Biochemist: The target is endoribonuclease YbeY from Actinomycetes: MSIEILDESGAGLDVKHFSRLSRFVMDQMRVHPLAELCIKAVDEATIAELNEKWMEKEGPTDVLAFPMDELRPGLVNEEPEEGVLGDLVLCPVIAERQGAAAGHGTLAELELLTTHGILHLLGYDHAEPEEHKVMFGLQDQLLVQWRDHLAAS

The starting design is a 66-residue minibinder: SFEELKKILKKYKDKYGPAAFFDTEASFELVREIGEDLGFSEDSPEYFALKRAFSRFRRELMSQAQ

Predicted starting complex, target first:
Amino acid sequence: MSIEILDESGAGLDVKHFSRLSRFVMDQMRVHPLAELCIKAVDEATIAELNEKWMEKEGPTDVLAFPMDELRPGLVNEEPEEGVLGDLVLCPVIAERQGAAAGHGTLAELELLTTHGILHLLGYDHAEPEEHKVMFGLQDQLLVQWRDHLAAS
Amino acid sequence: SFEELKKILKKYKDKYGPAAFFDTEASFELVREIGEDLGFSEDSPEYFALKRAFSRFRRELMSQAQ
């Protein structure tokens, strides 16, 4: 299985739903079907510790991305490469708080953070204005397509 | 096997500290260093197995971070 989701948060993450989302995003980004991804859902204390201890950043964060390969979505005429995409760490408690504040709820927030994290693993960034526009534009497009996919099923 | 690679990865963790496994650039450099030390070509199945073991080992470190 190329996508593994480990819920260690105690929040009861819908593993099947997020495995389907992750597969959908990776397919739309033309990532190899056998490319490996692991998502770990953890509690707030754990993600804060990981962020502070290993990322040398202060405070809690909503998602951490740990790439393994320098995989990139292939050009239209290129075969995608098999590899290890990397690991994502999510915190459902933080997503619940952020989803409530944003007015779209926990499920939508987790979907956003998962999609965002996968794009980071593929080398997208938003540090520069042009990168920001490309990454968030693509993120929004993927989430719209995902919602359309769910409505059709 | 993962258990064999895990023993090797632990030596590098002791040498460089666990933070090297989590920083993006450091982790890429570390995987390349380990592959070179083991004689794995970057296009080889052994190098791919190393990357899988590295990711799994990193996940285990996350569980021990408490």
């Amino acid at each position: 299985m190329s996508i593994e989701i480990l819920d260690e948060s105690g929040a009861g993450l819908d593993v099947k739903h997020f495995s389907r989302l992750s597969r959908f995003v990776m397919d739309q980004m033309r990532v190899h079907p056998l490319a490996e991804l692991c998502i770990k859902a953890v509690d707030e204390a754990t993600i804060a510790e990981l962020n502070e201890k290993w990322m040398e950043k202060e405070g809690p964060t909503d998602v951490l991305a740990f790439p393994m390969d320098e995989l990139r979505p292939g050009l239209v005429n290129e075969e995608p490469e098999e590899g290890v995409l990397g690991d994502l760490v999510l915190c459902p408690v933080i997503a619940e708080r952020q989803g409530a504040a944003a007015g779209h709820g926990t499920l939508a927030e987790l979907e956003l953070l998962t999609t965002h994290g996968i794009l980071h693993l593929l080398g997208y960034d938003h540090a520069e204005p042009e990168e920001h526009k490309v990454m968030f534009g693509l993120q929004d497009q993927l989430l719209v397509q995902w919602r359309d996919h769910l409505a059709a099923s | 096997s993962f258990e064999e690679l895990k023993k090797i990865l632990k030596k590098y963790k002791d040498k460089y500290g666990p933070a090297a496994f989590f920083d993006t650039e450091a982790s890429f450099e570390l995987v390349r260093e380990i592959g070179e030390d083991l004689g794995f070509s970057e296009d080889s199945p052994e190098y791919f197995a190393l990357k899988r073991a590295f990711s799994r080992f990193r996940r285990e470190l996350m569980s021990q971070a408490q």

Where do they meet?

Structural biologist: The site spans a helical patch of the target around Leu50 and Trp54, strands carrying Lys40, Phe66 and Asp87, and loops around Met68 and Gly83. Binder helices 2, 3 and 4 face it. All structures and binding outcomes here are computed, with no measurements behind them. Each mutant is compared with the template, the best design so far.

Biochemist: What do Pro18 to Thr and Arg52 to Phe do?

Structural biologist: Together they are predicted to be deleterious. In the template, Pro18 rests on target Trp54, and Arg52 forms a salt bridge with target Glu36. Phenylalanine cannot replace that charge pairing, but the mutant has no reliable pose, and either edit could be responsible.

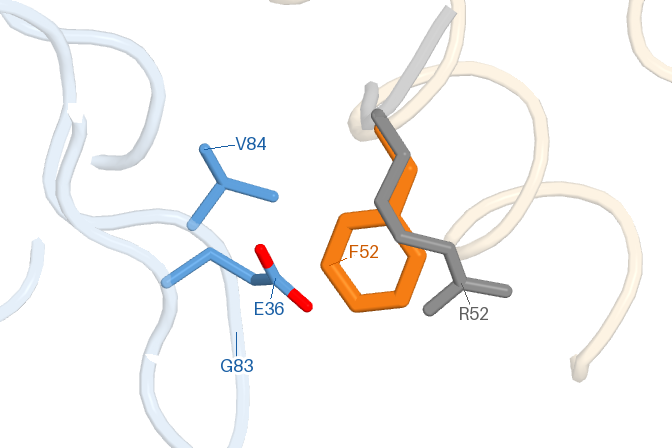
Arg52 to Phe, with the old side chain gray, the new one orange, and target Glu36, Gly83 and Val84 blue. These views use one predicted model apiece and draw its polar contacts as dashes; the text goes by what most predictions agree on, which may be fewer bonds.

Biochemist: And Arg59 to Gln, in helix 4?

Structural biologist: Predicted affinity falls. Glutamine keeps the contact with target Cys38 and the backbone hydrogen bond to target Lys40, but the salt bridge to target Asp87 becomes a hydrogen bond. The missing charge probably matters in this template.

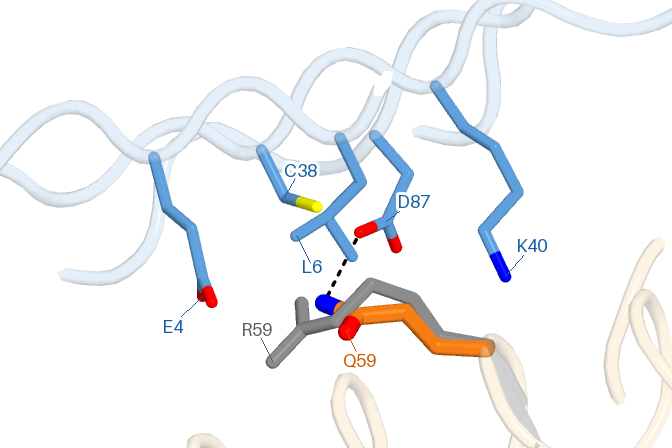
Arg59 to Gln beside target Cys38, Lys40 and Asp87.

Biochemist: Met62 to Glu with Gln66 to Lys?

Structural biologist: A predicted loss. Met62 lies against target Leu50, Phe66 and Val89, while the terminal Gln66 only grazes the target. A carboxylate on that hydrophobic patch is the likelier problem, though the edits are not separated and the mutant's placement is uncertain.

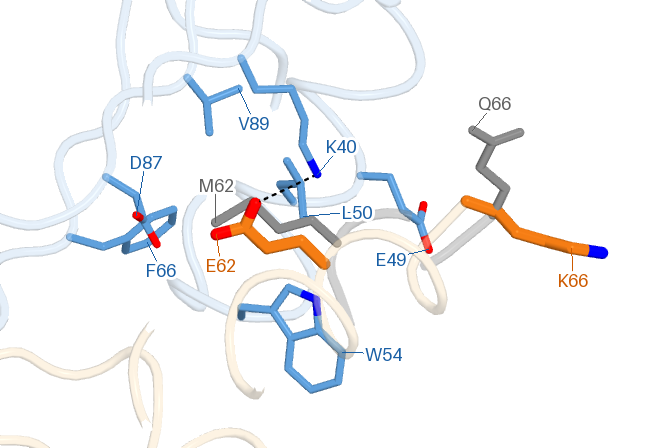
Met62 to Glu and Gln66 to Lys, with target Glu49, Leu50, Phe66 and Val89.

Biochemist: What about Phe48 to Ser and Met62 to Ser?

Structural biologist: Predicted binding is weaker, and no dependable pose emerges. Phe48 normally covers the target loop from Glu82 to Val84. Small, polar serines would presumably leave both that loop and the hydrophobic patch poorly covered.

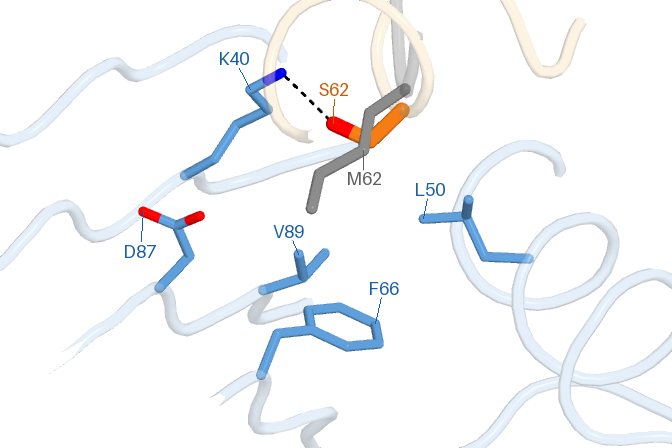
Met62 to Ser near target Leu50, Phe66 and Val89.

Biochemist: And Phe48 to Leu?

Structural biologist: That is predicted to be beneficial, and it becomes the template. Leucine still touches target Glu82 and Gly83, though not Val84, and binder Arg52 gains a salt bridge to Glu82. A smaller hydrophobic side chain may make room for that pairing, offsetting the contacts that binder Arg59 and Met62 lose with target Lys40 and Val89.

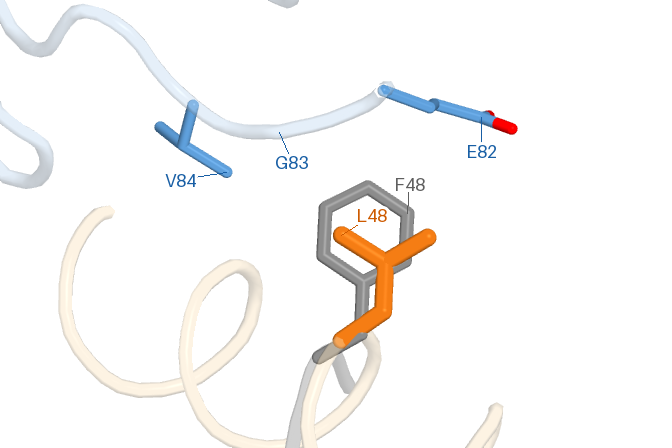
Phe48 to Leu beside target Glu82, Gly83 and Val84.

Biochemist: How does Ser55 to Tyr fare?

Structural biologist: Predicted affinity falls sharply. Ser55, in helix 4, hydrogen-bonds to target Asp87. The mutant cannot be placed with confidence, perhaps because a bulky ring does not fit where serine sits.

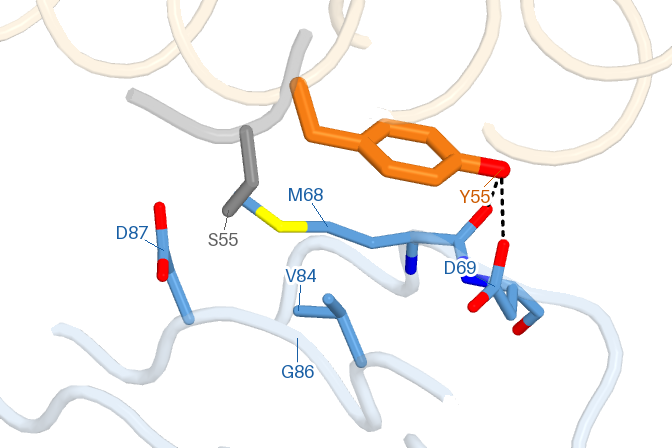
Ser55 to Tyr with target Met68, Val84 and Asp87.

Biochemist: Glu4 to Arg with Glu29 to Ala?

Structural biologist: A predicted gain, so both are carried forward. These positions, in helices 1 and 3, have no persistent target contact before or after. Binder Met62 regains target Val89, but the contacts do not explain why. Shedding negative charge might suit this acidic site.

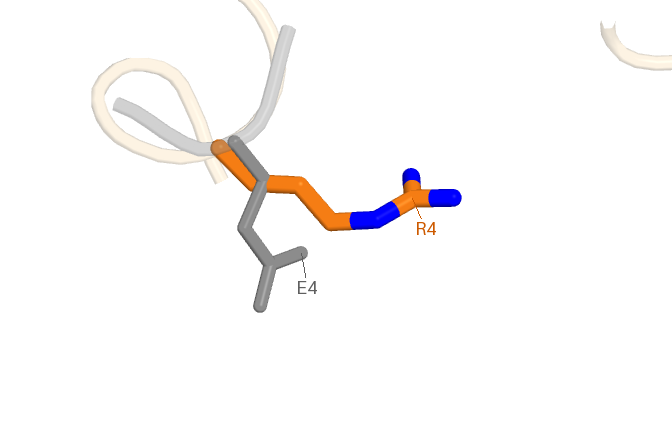
Glu4 to Arg, with no target residue close enough to draw.

Biochemist: What about Phe22 to Trp and Met62 to Lys?

Structural biologist: They are expected to reduce affinity greatly. Phe22, in helix 2, nestles against target Trp54 and Phe66. Tryptophan could crowd them, while lysine brings charge to the neighbouring hydrophobic patch. Both are inferences, since the mutant lacks a trustworthy pose.

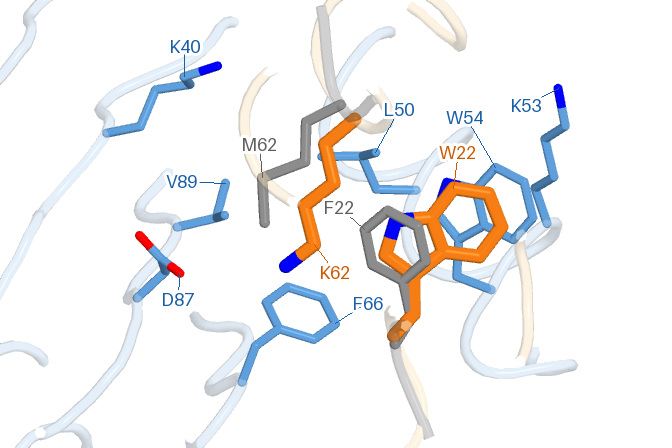
Met62 to Lys and Phe22 to Trp laid onto the template's pose, with target Leu50, Trp54 and Phe66.

Biochemist: Asp43 to Ser, Arg59 to Gln and Ala65 to Leu?

Structural biologist: The combination is predicted to be deleterious. Leu65 settles against target Glu49, Leu50 and Trp54, which alanine hardly reaches, and binder loop position 43 makes no lasting contact. Gln59 gives up the salt bridge to target Asp87, which may outweigh the added packing.

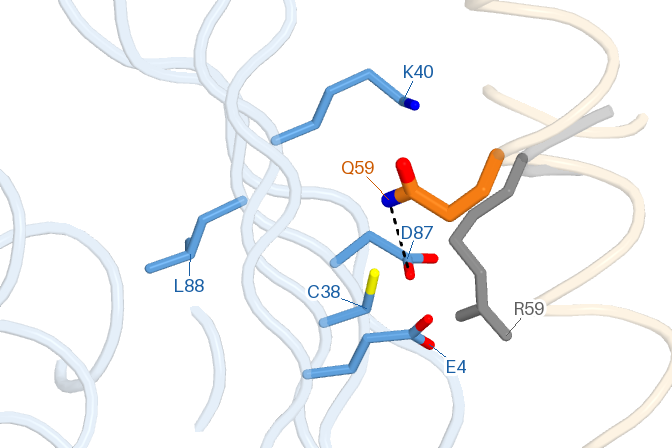
Arg59 to Gln with target Cys38, Lys40 and Asp87.

Biochemist: And Arg59 to Gln alone, on the current template?

Structural biologist: Again, predicted binding is weaker. A hydrogen bond replaces the salt bridge to target Asp87, and binder Thr24 and Met62 lose touch with target Pro67 and Val89. This edit could therefore account for the previous result.

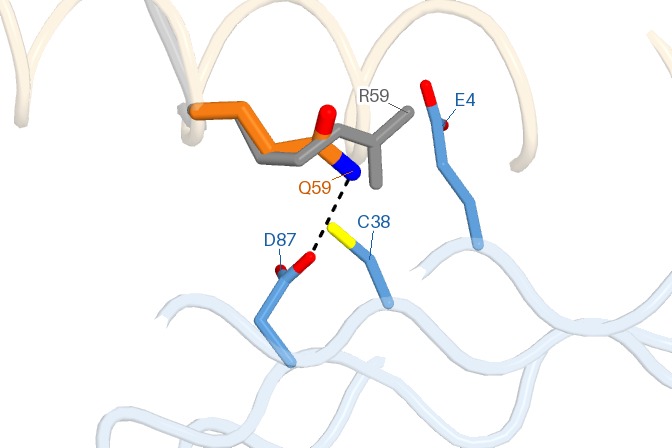
Arg59 to Gln near target Glu4, Cys38 and Asp87.

Biochemist: Ala19 to Asn with Phe54 to Met?

Structural biologist: The pair is predicted to be neutral, so the template stays. Asn19 only brushes target Trp54, where alanine sits closely. Binder Met54 keeps phenylalanine's contact with target Met68, suggesting that an aromatic ring is dispensable there.

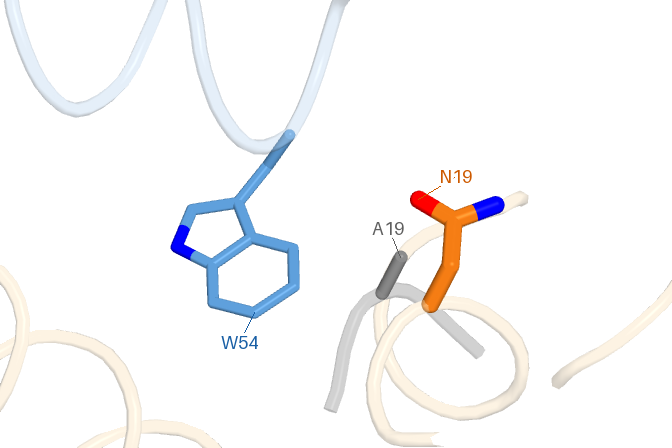
Ala19 to Asn beside target Trp54.

Biochemist: What of Met62 to Ile, Gln64 to Ala and Ala65 to Leu?

Structural biologist: Predicted affinity rises, and all three enter the template. Ile62 keeps target Leu50, trading target Phe66 and Val89 for Lys40. Leu65 covers target Glu49, Leu50 and Trp54, and binder Phe22 now reaches Leu50 too. Position 64 stays out of regular contact. Fuller hydrophobic coverage of the helical patch is a plausible reason, but no single edit can take the credit.

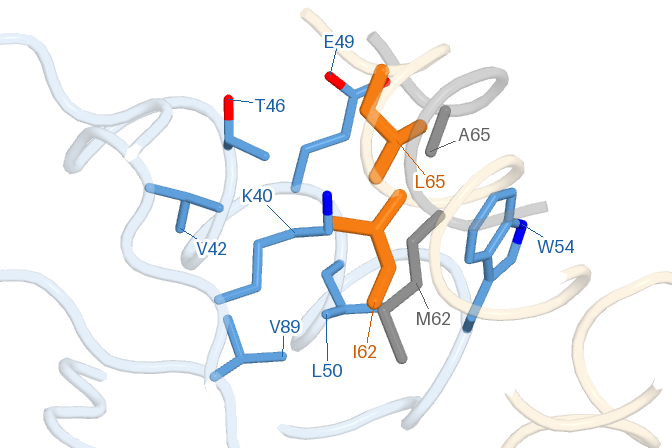
Met62 to Ile and Ala65 to Leu, with target Lys40, Glu49, Leu50 and Trp54.

Biochemist: Ser27 to Lys, Arg58 to Ala and Gln66 to Pro?

Structural biologist: A large predicted loss, with no convincing pose. Arg58 hydrogen-bonds to the backbone of target Phe66 and Pro67 and pairs with target Asp87, none of which alanine's side chain can do. That is the leading suspect, although Ser27 lies near target Pro67, and proline would remove Gln66's hydrogen bond to target Glu8.

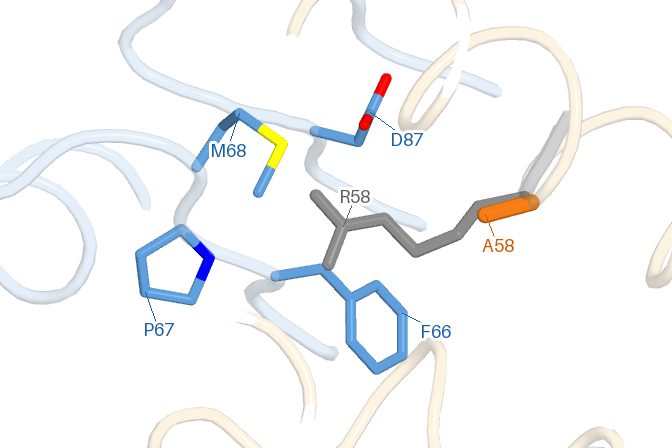
Arg58 to Ala laid onto the template's pose, with target Phe66, Pro67 and Asp87.

Biochemist: What if Phe54 to Met accompanies Arg59 to Gln?

Structural biologist: Predicted binding is about unchanged, and neither is kept. Met54 still meets target Met68. Gln59 loses the salt bridge but hydrogen-bonds to target Lys40 and Asp87, while binder Lys51 and Arg58 gain packing. The cost of removing this charge apparently depends on its surroundings.

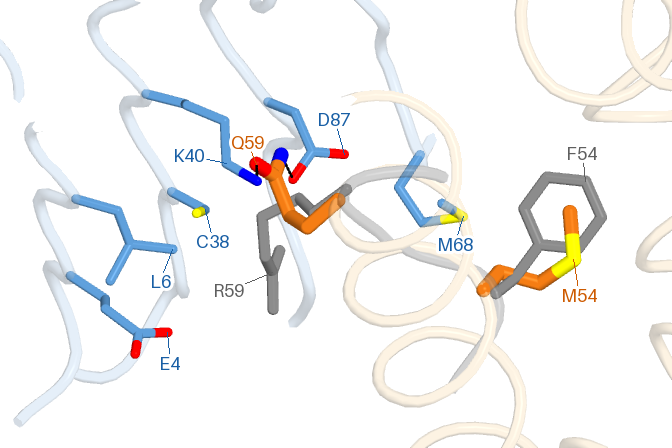
Arg59 to Gln and Phe54 to Met, with target Lys40, Met68 and Asp87.

Biochemist: And Lys13 to Leu?

Structural biologist: It is predicted to be neutral and is not adopted. Neither side chain engages the target steadily from helix 1. Elsewhere, binder Gln66 picks up target Val42, while binder Ala19 slips off target Trp54.

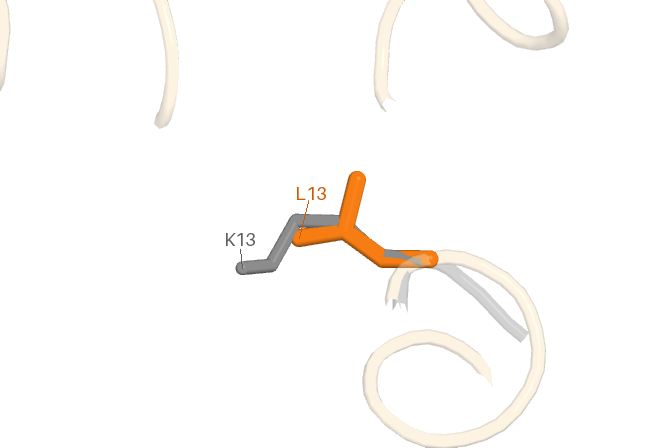
Lys13 to Leu, with no target residue near enough to show.

Biochemist: Pro18 to Ile, Leu48 to Asn and Ser55 to Val?

Structural biologist: These are expected to reduce affinity. Ile18 still rests on target Trp54, but Asn48 lets go of target Gly83. Val55 touches target Met68 and Val84 instead of hydrogen-bonding to target Asp87, and binder Arg58 loses its salt bridge to that aspartate. Either the disrupted polar network or the lost loop contact could be responsible.

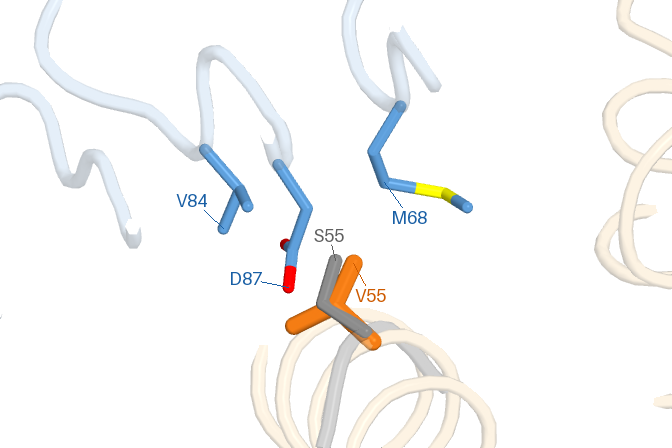
Ser55 to Val with target Met68, Val84 and Asp87.

Biochemist: How about Lys51 to Ile, Phe54 to Arg and Leu61 to Asn?

Structural biologist: Predicted binding is far weaker, and the mutant's placement is unreliable. Isoleucine cannot keep Lys51's salt bridge to target Asp69. The other edits put charged or polar groups where Phe54 meets target Met68 and Leu61 meets target Trp54. Any of them might contribute.

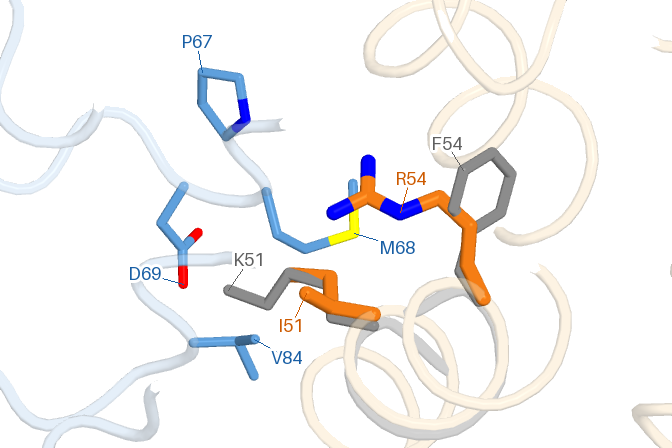
Lys51 to Ile and Phe54 to Arg laid onto the template's pose, with target Met68 and Asp69.

Biochemist: Which design is best overall?

Structural biologist: The one carrying Glu4 to Arg, Glu29 to Ala, Phe48 to Leu, Met62 to Ile, Gln64 to Ala and Ala65 to Leu. Its predicted binding is far stronger than the starting design's, and its interface is confidently modelled. Its sequence is: SFERLKKILKKYKDKYGPAAFFDTEASFALVREIGEDLGFSEDSPEYLALKRAFSRFRRELISALQ

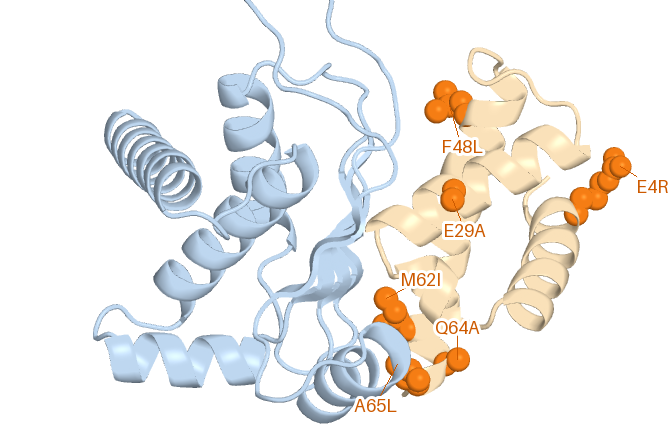
The final complex, with the target pale blue, the binder pale orange and changed side chains as orange spheres.

Biochemist: So what does this target want from a binder?

Structural biologist: The predictions favor a polar network around target Asp87, built from a small hydrogen-bonding Ser55, Arg58 and, in most settings, Arg59. Binder Lys51 and Arg52 add positive partners for target Asp69, Glu36 and Glu82.

Around that network they favor hydrophobic side chains: binder Phe22, Leu61, Ile62 and Leu65 over the target's Leu50 and Trp54 patch, phenylalanine or methionine at binder position 54 against target Met68, and leucine at binder position 48 beside target Gly83.

They argue against bulk at binder position 55, charged or small polar residues at 62, polar residues at 48, and trimming Arg58, although most of those warnings rest on mutants with several edits.